User: The target is a thermonuclease family protein from Sphingomonadaceae, possibly just one domain of it.

Target sequence: MSSCHAIDGDTLRCGEERIRLVGIDAPELPGHCRPGRMCAPGDPYAATSGLSDMVRSTMPIQRYGVDKYGRTIAALEGTQGDLSCAQLRDGNAIYKPQWDDRLHVARTCPGAMKV

Starting nanobody, numbered sequentially like the target: QVQLQESGGGLVQAGGSLRLSCAASGGTSSIGIMAWFRQAPGKAREFAAGIWWDTGTTDYEDSVKGRFTISRDNAKNTMYLQMNSLKPEDTAVYYCAAVGKDSPYISRDPDNWDYWGKGTQVTVSS

This is the structural model for those sequences.
Amino acid sequence: MSSCHAIDGDTLRCGEERIRLVGIDAPELPGHCRPGRMCAPGDPYAATSGLSDMVRSTMPIQRYGVDKYGRTIAALEGTQGDLSCAQLRDGNAIYKPQWDDRLHVARTCPGAMKV
Amino acid sequence: QVQLQESGGGLVQAGGSLRLSCAASGGTSSIGIMAWFRQAPGKAREFAAGIWWDTGTTDYEDSVKGRFTISRDNAKNTMYLQMNSLKPEDTAVYYCAAVGKDSPYISRDPDNWDYWGKGTQVTVSS
Repeated sequence: MSSCHAIDGDTLRCGEERIRLVGIDAPELPGHCRPGRMCAPGDPYAATSGLSDMVRSTMPIQRYGVDKYGRTIAALEGTQGDLSCAQLRDGNAIYKPQWDDRLHVARTCPGAMKV
Repeated sequence: QVQLQESGGGLVQAGGSLRLSCAASGGTSSIGIMAWFRQAPGKAREFAAGIWWDTGTTDYEDSVKGRFTISRDNAKNTMYLQMNSLKPEDTAVYYCAAVGKDSPYISRDPDNWDYWGKGTQVTVSS
């Protein structure tokens, strides 16, 4: 996967494809937390910047599905390993088991899921 | 309780076409996503195509892209799979699956689906 840049703390745009990182939920940028949703706590700008800093020019991808907005649910491997795991370790996201297809995050970084 | 019934399977020559239907009944207002899975002899059930019931957003397994088209008719509570340019490797039992509105994505994992039809056989001969 190439030509990626962070949109927010759990979402990237890679060319024409939008990638939603598997198994996590990051703080929403101002005005983006939908009514009735329990949005992740934390600093959305720090979460976005942290994700951006780990993006490589070409990243291995595993695709798990597609959400109702047409985003690909996937795992990406960046400069610090798995991007979902790295965001959890840095306190930039919380674990969401209903988004963790085939327990990718739970199997890859079980110690990181407490943030 | 949601119930699913597939139809439209059969025998077809390679290069031919079939259209599968899946009629949903019972509690259908709770359906969020529907999908087709298939199981070839001696293999695990595998995702073929899925569709968000309210938005029409779709996903396809790579081996069927451009040949298969998933669609739905919300008024009839029916999902369809139009299968074109069929190959012998498409031979399988095709299953209709559904999951509720709380599911966040079209999952390719059969274990994430709550309701299943009994399946319909598709056989593609050379």

All structures here, and all verdicts on whether binding rises, falls or holds, are computed rather than measured.

The first round pairs S29->F in the binder's CDR1 with T57->I in CDR2. S29 has no lasting target contact, while T57 hydrogen-bonds to the backbone of target K68. Should this pair be avoided?

Expert: No, it boosts predicted binding and becomes the best design so far. I57 trades the hydrogen bond for packing against target Y69 and G70, and binder R108 gains a backbone hydrogen bond to target R102. F29 makes no steady contact, so isoleucine's nonpolar packing is the likelier explanation, though neither substitution is tested alone.

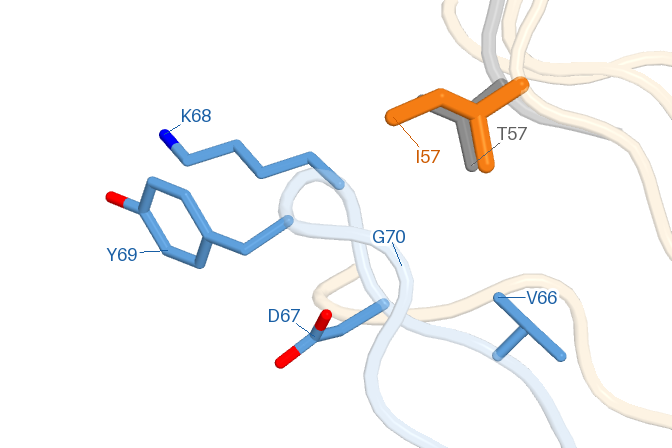
T57->I beside target K68, Y69 and G70, with the old side chain gray, the new one orange and target residues blue. Only one of the repeated predictions is pictured each time, with dashes for its possible hydrogen bonds; the description keeps to bonds found in a majority of the models.

User: What do W52->D and R108->W do to the predicted strength of the complex? W52, in CDR2, lies against target D67 and K68 and hydrogen-bonds to the V66 and D67 backbone. R108, in CDR3, rests on target Y64 and bonds to it backbone to backbone, besides its link to R102.

Expert: They are predicted to weaken it greatly, and no reliable binding arrangement emerges. Aspartate would replace a broad ring with a negative charge near target D67, while tryptophan may fit poorly beside Y64. Either could be responsible.

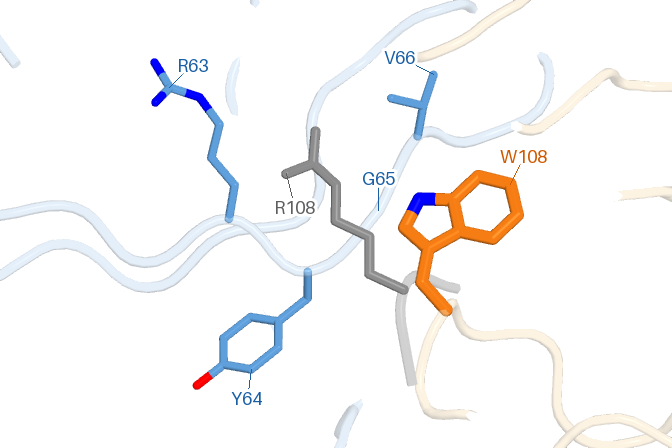
R108->W laid onto the earlier design's pose, near target R63, Y64 and G65.

User: Should I57->T with P104->S be considered a predicted gain-of-binding variant? I57 touches target Y69 and G70, and P104, in CDR3, sits against Q98 and W99 in a target helix.

Expert: No, it loses a great deal of predicted binding. T57 recovers its hydrogen bond to target K68, but S104 only grazes D67, K68 and W99, and binder Y105 loses contact with W99. Proline probably both covers the helix and holds CDR3 in shape, although giving up I57 may also cost something.

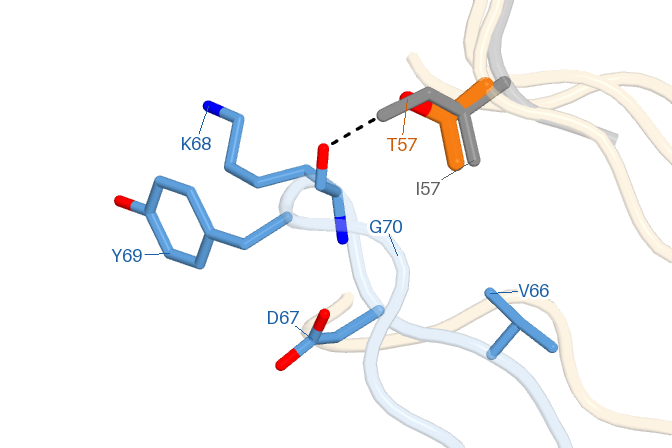
I57->T beside target K68, Y69 and G70.

User: Should I expect P104->F and S107->F to boost binding? P104 contacts the target's Q98 and W99, and S107, also in CDR3, hydrogen-bonds to D101 in a target loop.

Expert: No, expect a steep decline, with no trustworthy model of the complex. Phenylalanine cannot replace serine's hydrogen bond, and two large rings may crowd a closely fitted loop.

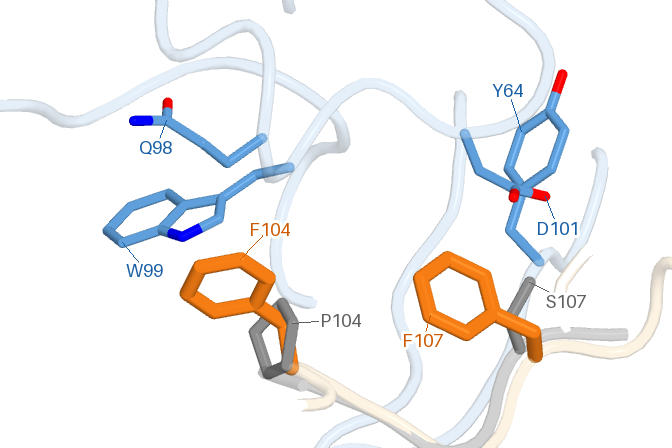
P104->F and S107->F near target Y64, Q98, W99 and D101.

User: Is the binder predicted to bind better or worse after W52->Y and I106->F? W52 holds the target's V66 to K68 stretch, and I106, in CDR3, forms a backbone-to-backbone hydrogen bond with V66.

Expert: Much worse, by prediction, and its placement on the target becomes uncertain. Tyrosine is aromatic but may not reproduce tryptophan's reach and bonding geometry. A ring at 106 could also push the binder's backbone away from the target strand.

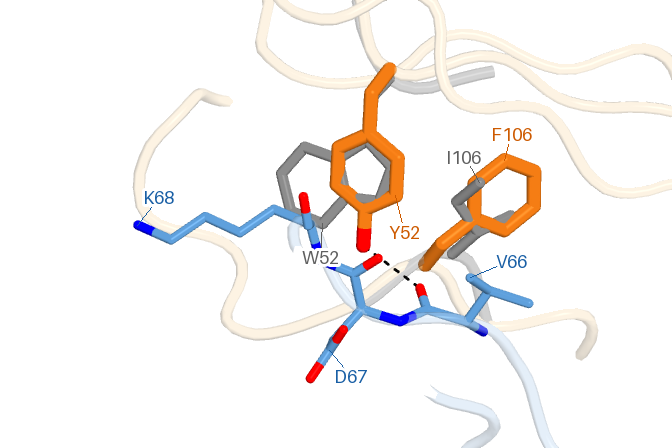
W52->Y and I106->F near target V66, D67 and K68.

User: Should P104->H with I106->H be avoided? The proline rests on target Q98 and W99, and the isoleucine's backbone pairs with V66.

Expert: Yes, predicted binding drops sharply. H104 merely brushes target D67 and K68, and H106 only skims G65 and V66. Binder R108 picks up contact with target G65 but loses its bond to R102, and binder N112 loses its bond to target D101. Changes that far along suggest the histidines disturb how CDR3 is seated.

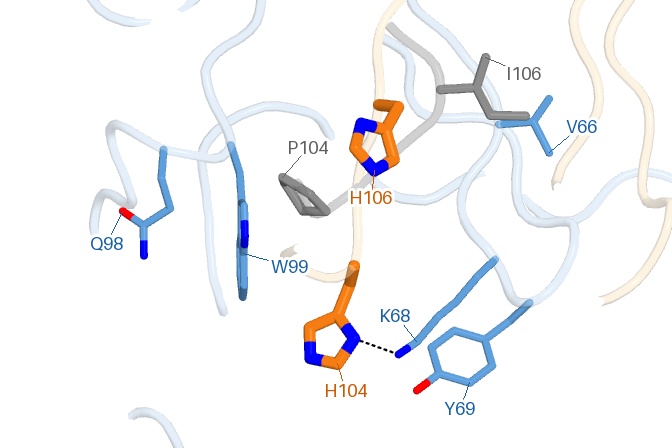
P104->H and I106->H near target V66, K68, Q98 and W99.

User: What do I57->L and R108->M do to the complex's computed strength? I57 lies on target Y69 and G70, while R108 engages Y64 and R102.

Expert: They weaken it in the prediction. L57 shifts to target K68, and M108 keeps the packing and backbone bond with Y64 but not the link to R102. Binder W52 also loses its bond to target V66, and Y105 its contact with W99. The Y64 contacts evidently don't require arginine, and leucine's different branching may shift CDR2, but the two effects can't be separated.

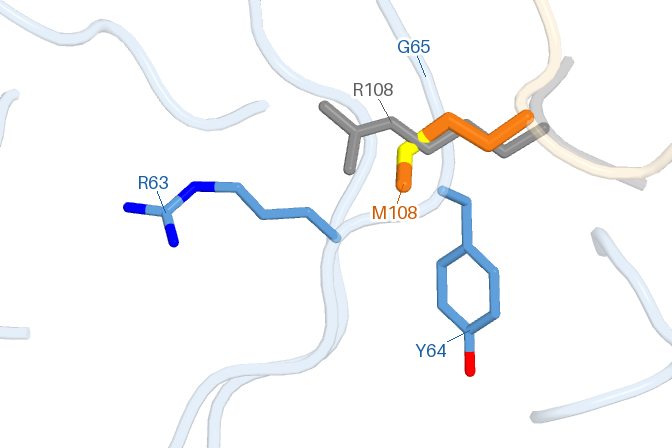
R108->M beside target R63, Y64 and G65.

User: Is I57->M with Y105->P expected to be a gain-of-binding variant? I57 meets target Y69 and G70. Y105, in CDR3, nestles among target D67, I73, W99 and D101, hydrogen-bonding to D101.

Expert: No, the predicted loss is large, and no dependable pose is found. Proline removes both the ring and the hydroxyl that connect the target's strands with its helix and loop. That seems the likelier cause, though methionine may contribute.

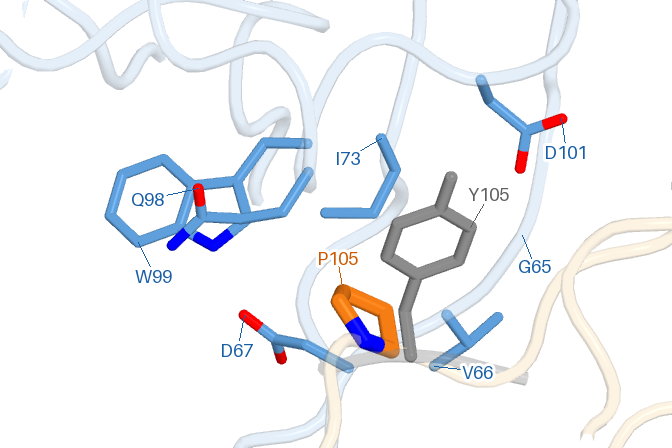
Y105->P near target D67, I73, W99 and D101.

User: Should I expect a boost from I57->Y and D59->F, both in CDR2? I57 contacts target Y69 and G70, and D59 leans on V66.

Expert: No, expect a decline. Both rings touch more of the target: Y57 spans K68 to G70, and F59 spans Y64 to V66. However, binder R108 loses its backbone bonds to target Y64 and R102, and binder D109 moves away from the like-charged target D101. Extra bulk in CDR2 may come at the expense of CDR3's backbone pairing.

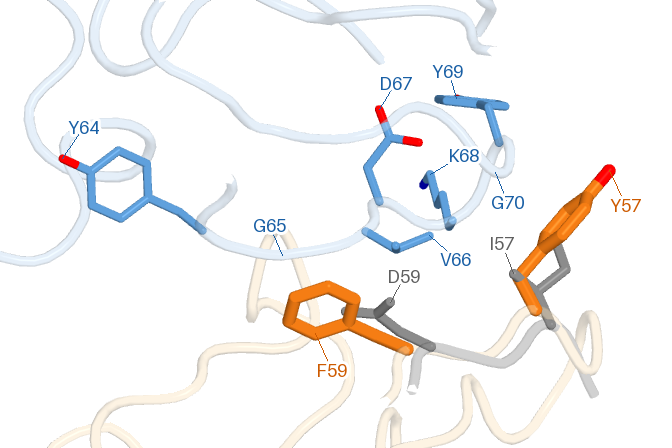
I57->Y and D59->F along the target stretch from Y64 to G70.

User: Would predicted binding be better or worse after I106->V and S107->F? I106 pairs with the backbone of target V66, and S107 bonds to D101.

Expert: Far worse, as computed, with no convincing model of the complex. Valine is a modest trim, and both variants containing S107->F fare badly, so suspicion falls on replacing the small hydrogen-bond donor next to target D101. Valine's own effect remains unknown.

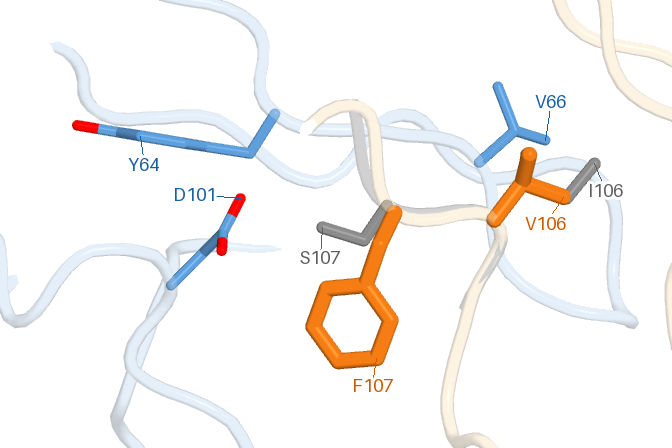
I106->V and S107->F near target Y64, V66 and D101.

User: Should T55->G with I106->A be avoided? T55, in CDR2, has no persistent target contact, and I106 bonds to target V66 through its backbone.

Expert: No, predicted binding improves, making this the best design so far. A106 keeps the backbone bond, G55 stays clear of the target, and binder I57 loses contact with target Y69. These contacts don't explain the gain. Alanine may ease crowding at the strand, or glycine may relax the CDR2 turn.

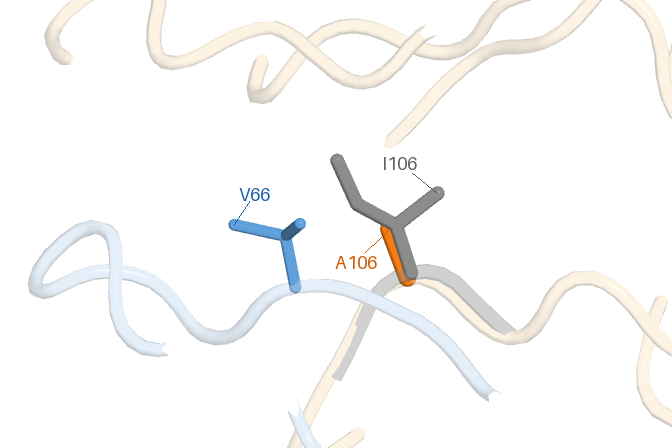
I106->A beside target V66.

User: Building on that, what do T58->Y and A106->Y do to the modelled strength of the complex? T58, in CDR2, only grazes target V66, while A106 holds the backbone bond to it.

Expert: They weaken it severely in the prediction, leaving the pose unresolved. Phenylalanine, histidine and now tyrosine at 106 all appear in much poorer variants, which suggests little room for a ring, although each comes with a second substitution.

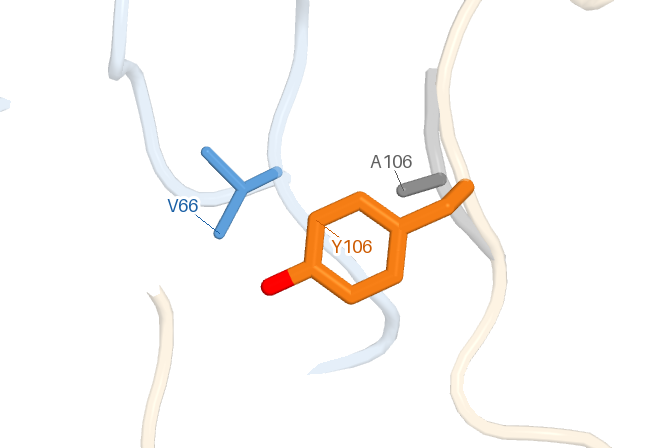
A106->Y beside target V66.

User: Should Y105->F with N112->Y count as a predicted gain-of-binding variant? Y105 fits among target D67, I73, W99 and D101, and both it and N112, also in CDR3, hydrogen-bond to D101.

Expert: No, it is predicted to bind far more weakly. F105 keeps those neighbors and adds target Y64 and G65, but loses the hydrogen bond. Y112 rests against target D101 and bonds to the R102 backbone instead. The added packing apparently doesn't make up for leaving an acidic residue with fewer polar partners.

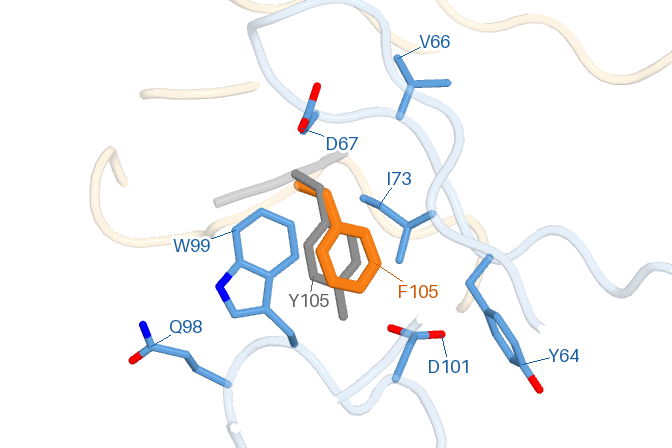
Y105->F among target Y64, D67, I73, W99 and D101.

User: Should I expect N112->R and W113->Y to boost binding? N112 bonds to target D101, and its CDR3 neighbor W113 has no stable target contact.

Expert: Yes, a boost is predicted, and this becomes the best design so far. R112 gives up the D101 bond and reaches the backbone of target Q98 and D100, while Y113 makes no steady contact. Arginine's long, positive side chain plausibly suits the backbone carbonyls at the helix end and the acidic loop beyond, though Y113 could help indirectly.

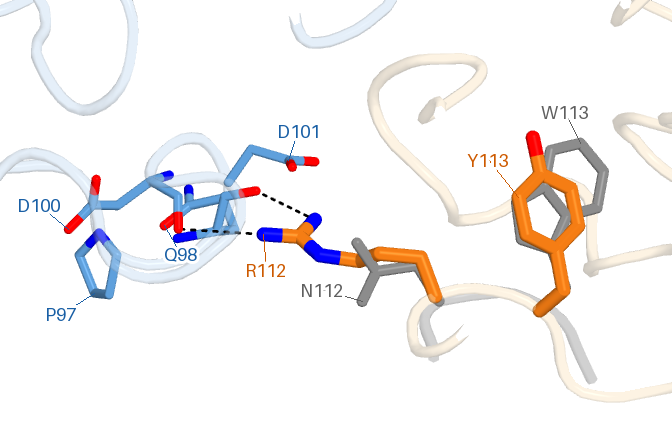
N112->R and W113->Y near target Q98, D100 and D101.

User: Is that binder expected to do better or worse after P104->N and Y105->F? P104 now rests on target W99, and Y105 keeps its cluster of neighbors and its hydrogen bonding to D101.

Expert: Much worse, according to the prediction. N104 has only glancing contact with target D67, Q98 and W99. F105 gains Y64 and G65 but loses W99 and the bonds to D101. Binder R112 forms a salt bridge with target D101 and releases Q98. Both variants with F105 do badly, pointing to the tyrosine hydroxyl, though losing proline probably matters too.

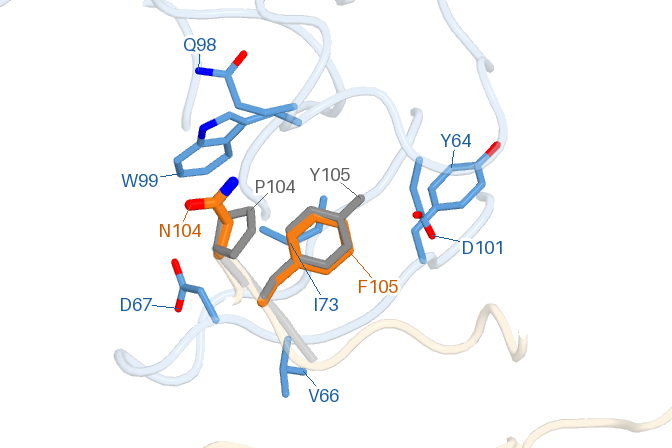
Y105->F and P104->N near target D67, Q98, W99 and D101.

User: Which design is best overall, and what does this target want from a binder?

Expert: The best carries S29->F, T55->G, T57->I, I106->A, N112->R and W113->Y. It is predicted to bind far better than the start, with a confidently modelled interface.

Its sequence: QVQLQESGGGLVQAGGSLRLSCAASGGTFSIGIMAWFRQAPGKAREFAAGIWWDGGITDYEDSVKGRFTISRDNAKNTMYLQMNSLKPEDTAVYYCAAVGKDSPYASRDPDRYDYWGKGTQVTVSS

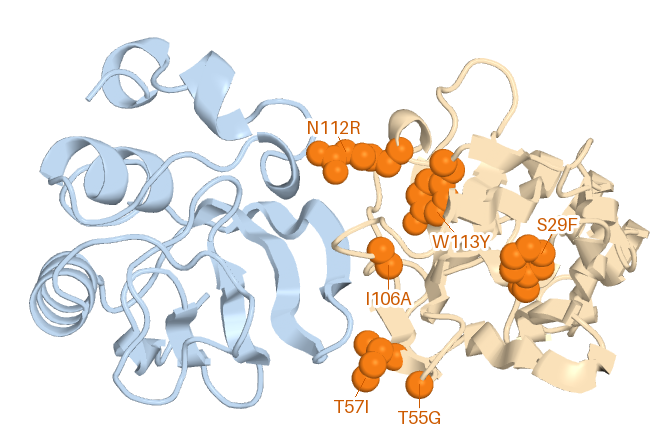
The final complex, with the target pale blue, the binder pale orange and side chains that differ from the start as orange spheres.

The predictions favor a binder whose backbone pairs with the target strand, through A106 to V66 and R108 to Y64. Beside that, they favor tryptophan at 52 against target D67 and K68, isoleucine at 57 against G70, and a rigid proline at 104 on W99. The target's D100 to R102 loop suits polar partners: the hydroxyls of Y105 and S107 for D101, D109 for a salt bridge with R102, and arginine at 112 for the Q98 and D100 backbone.

They disfavor rings at 106 or 107, added aromatic bulk at 57 and 59, and replacing W52, P104 or Y105. Because the substitutions come in pairs, each single preference is an inference, but extra packing repeatedly fails to pay when it accompanies lost hydrogen bonds.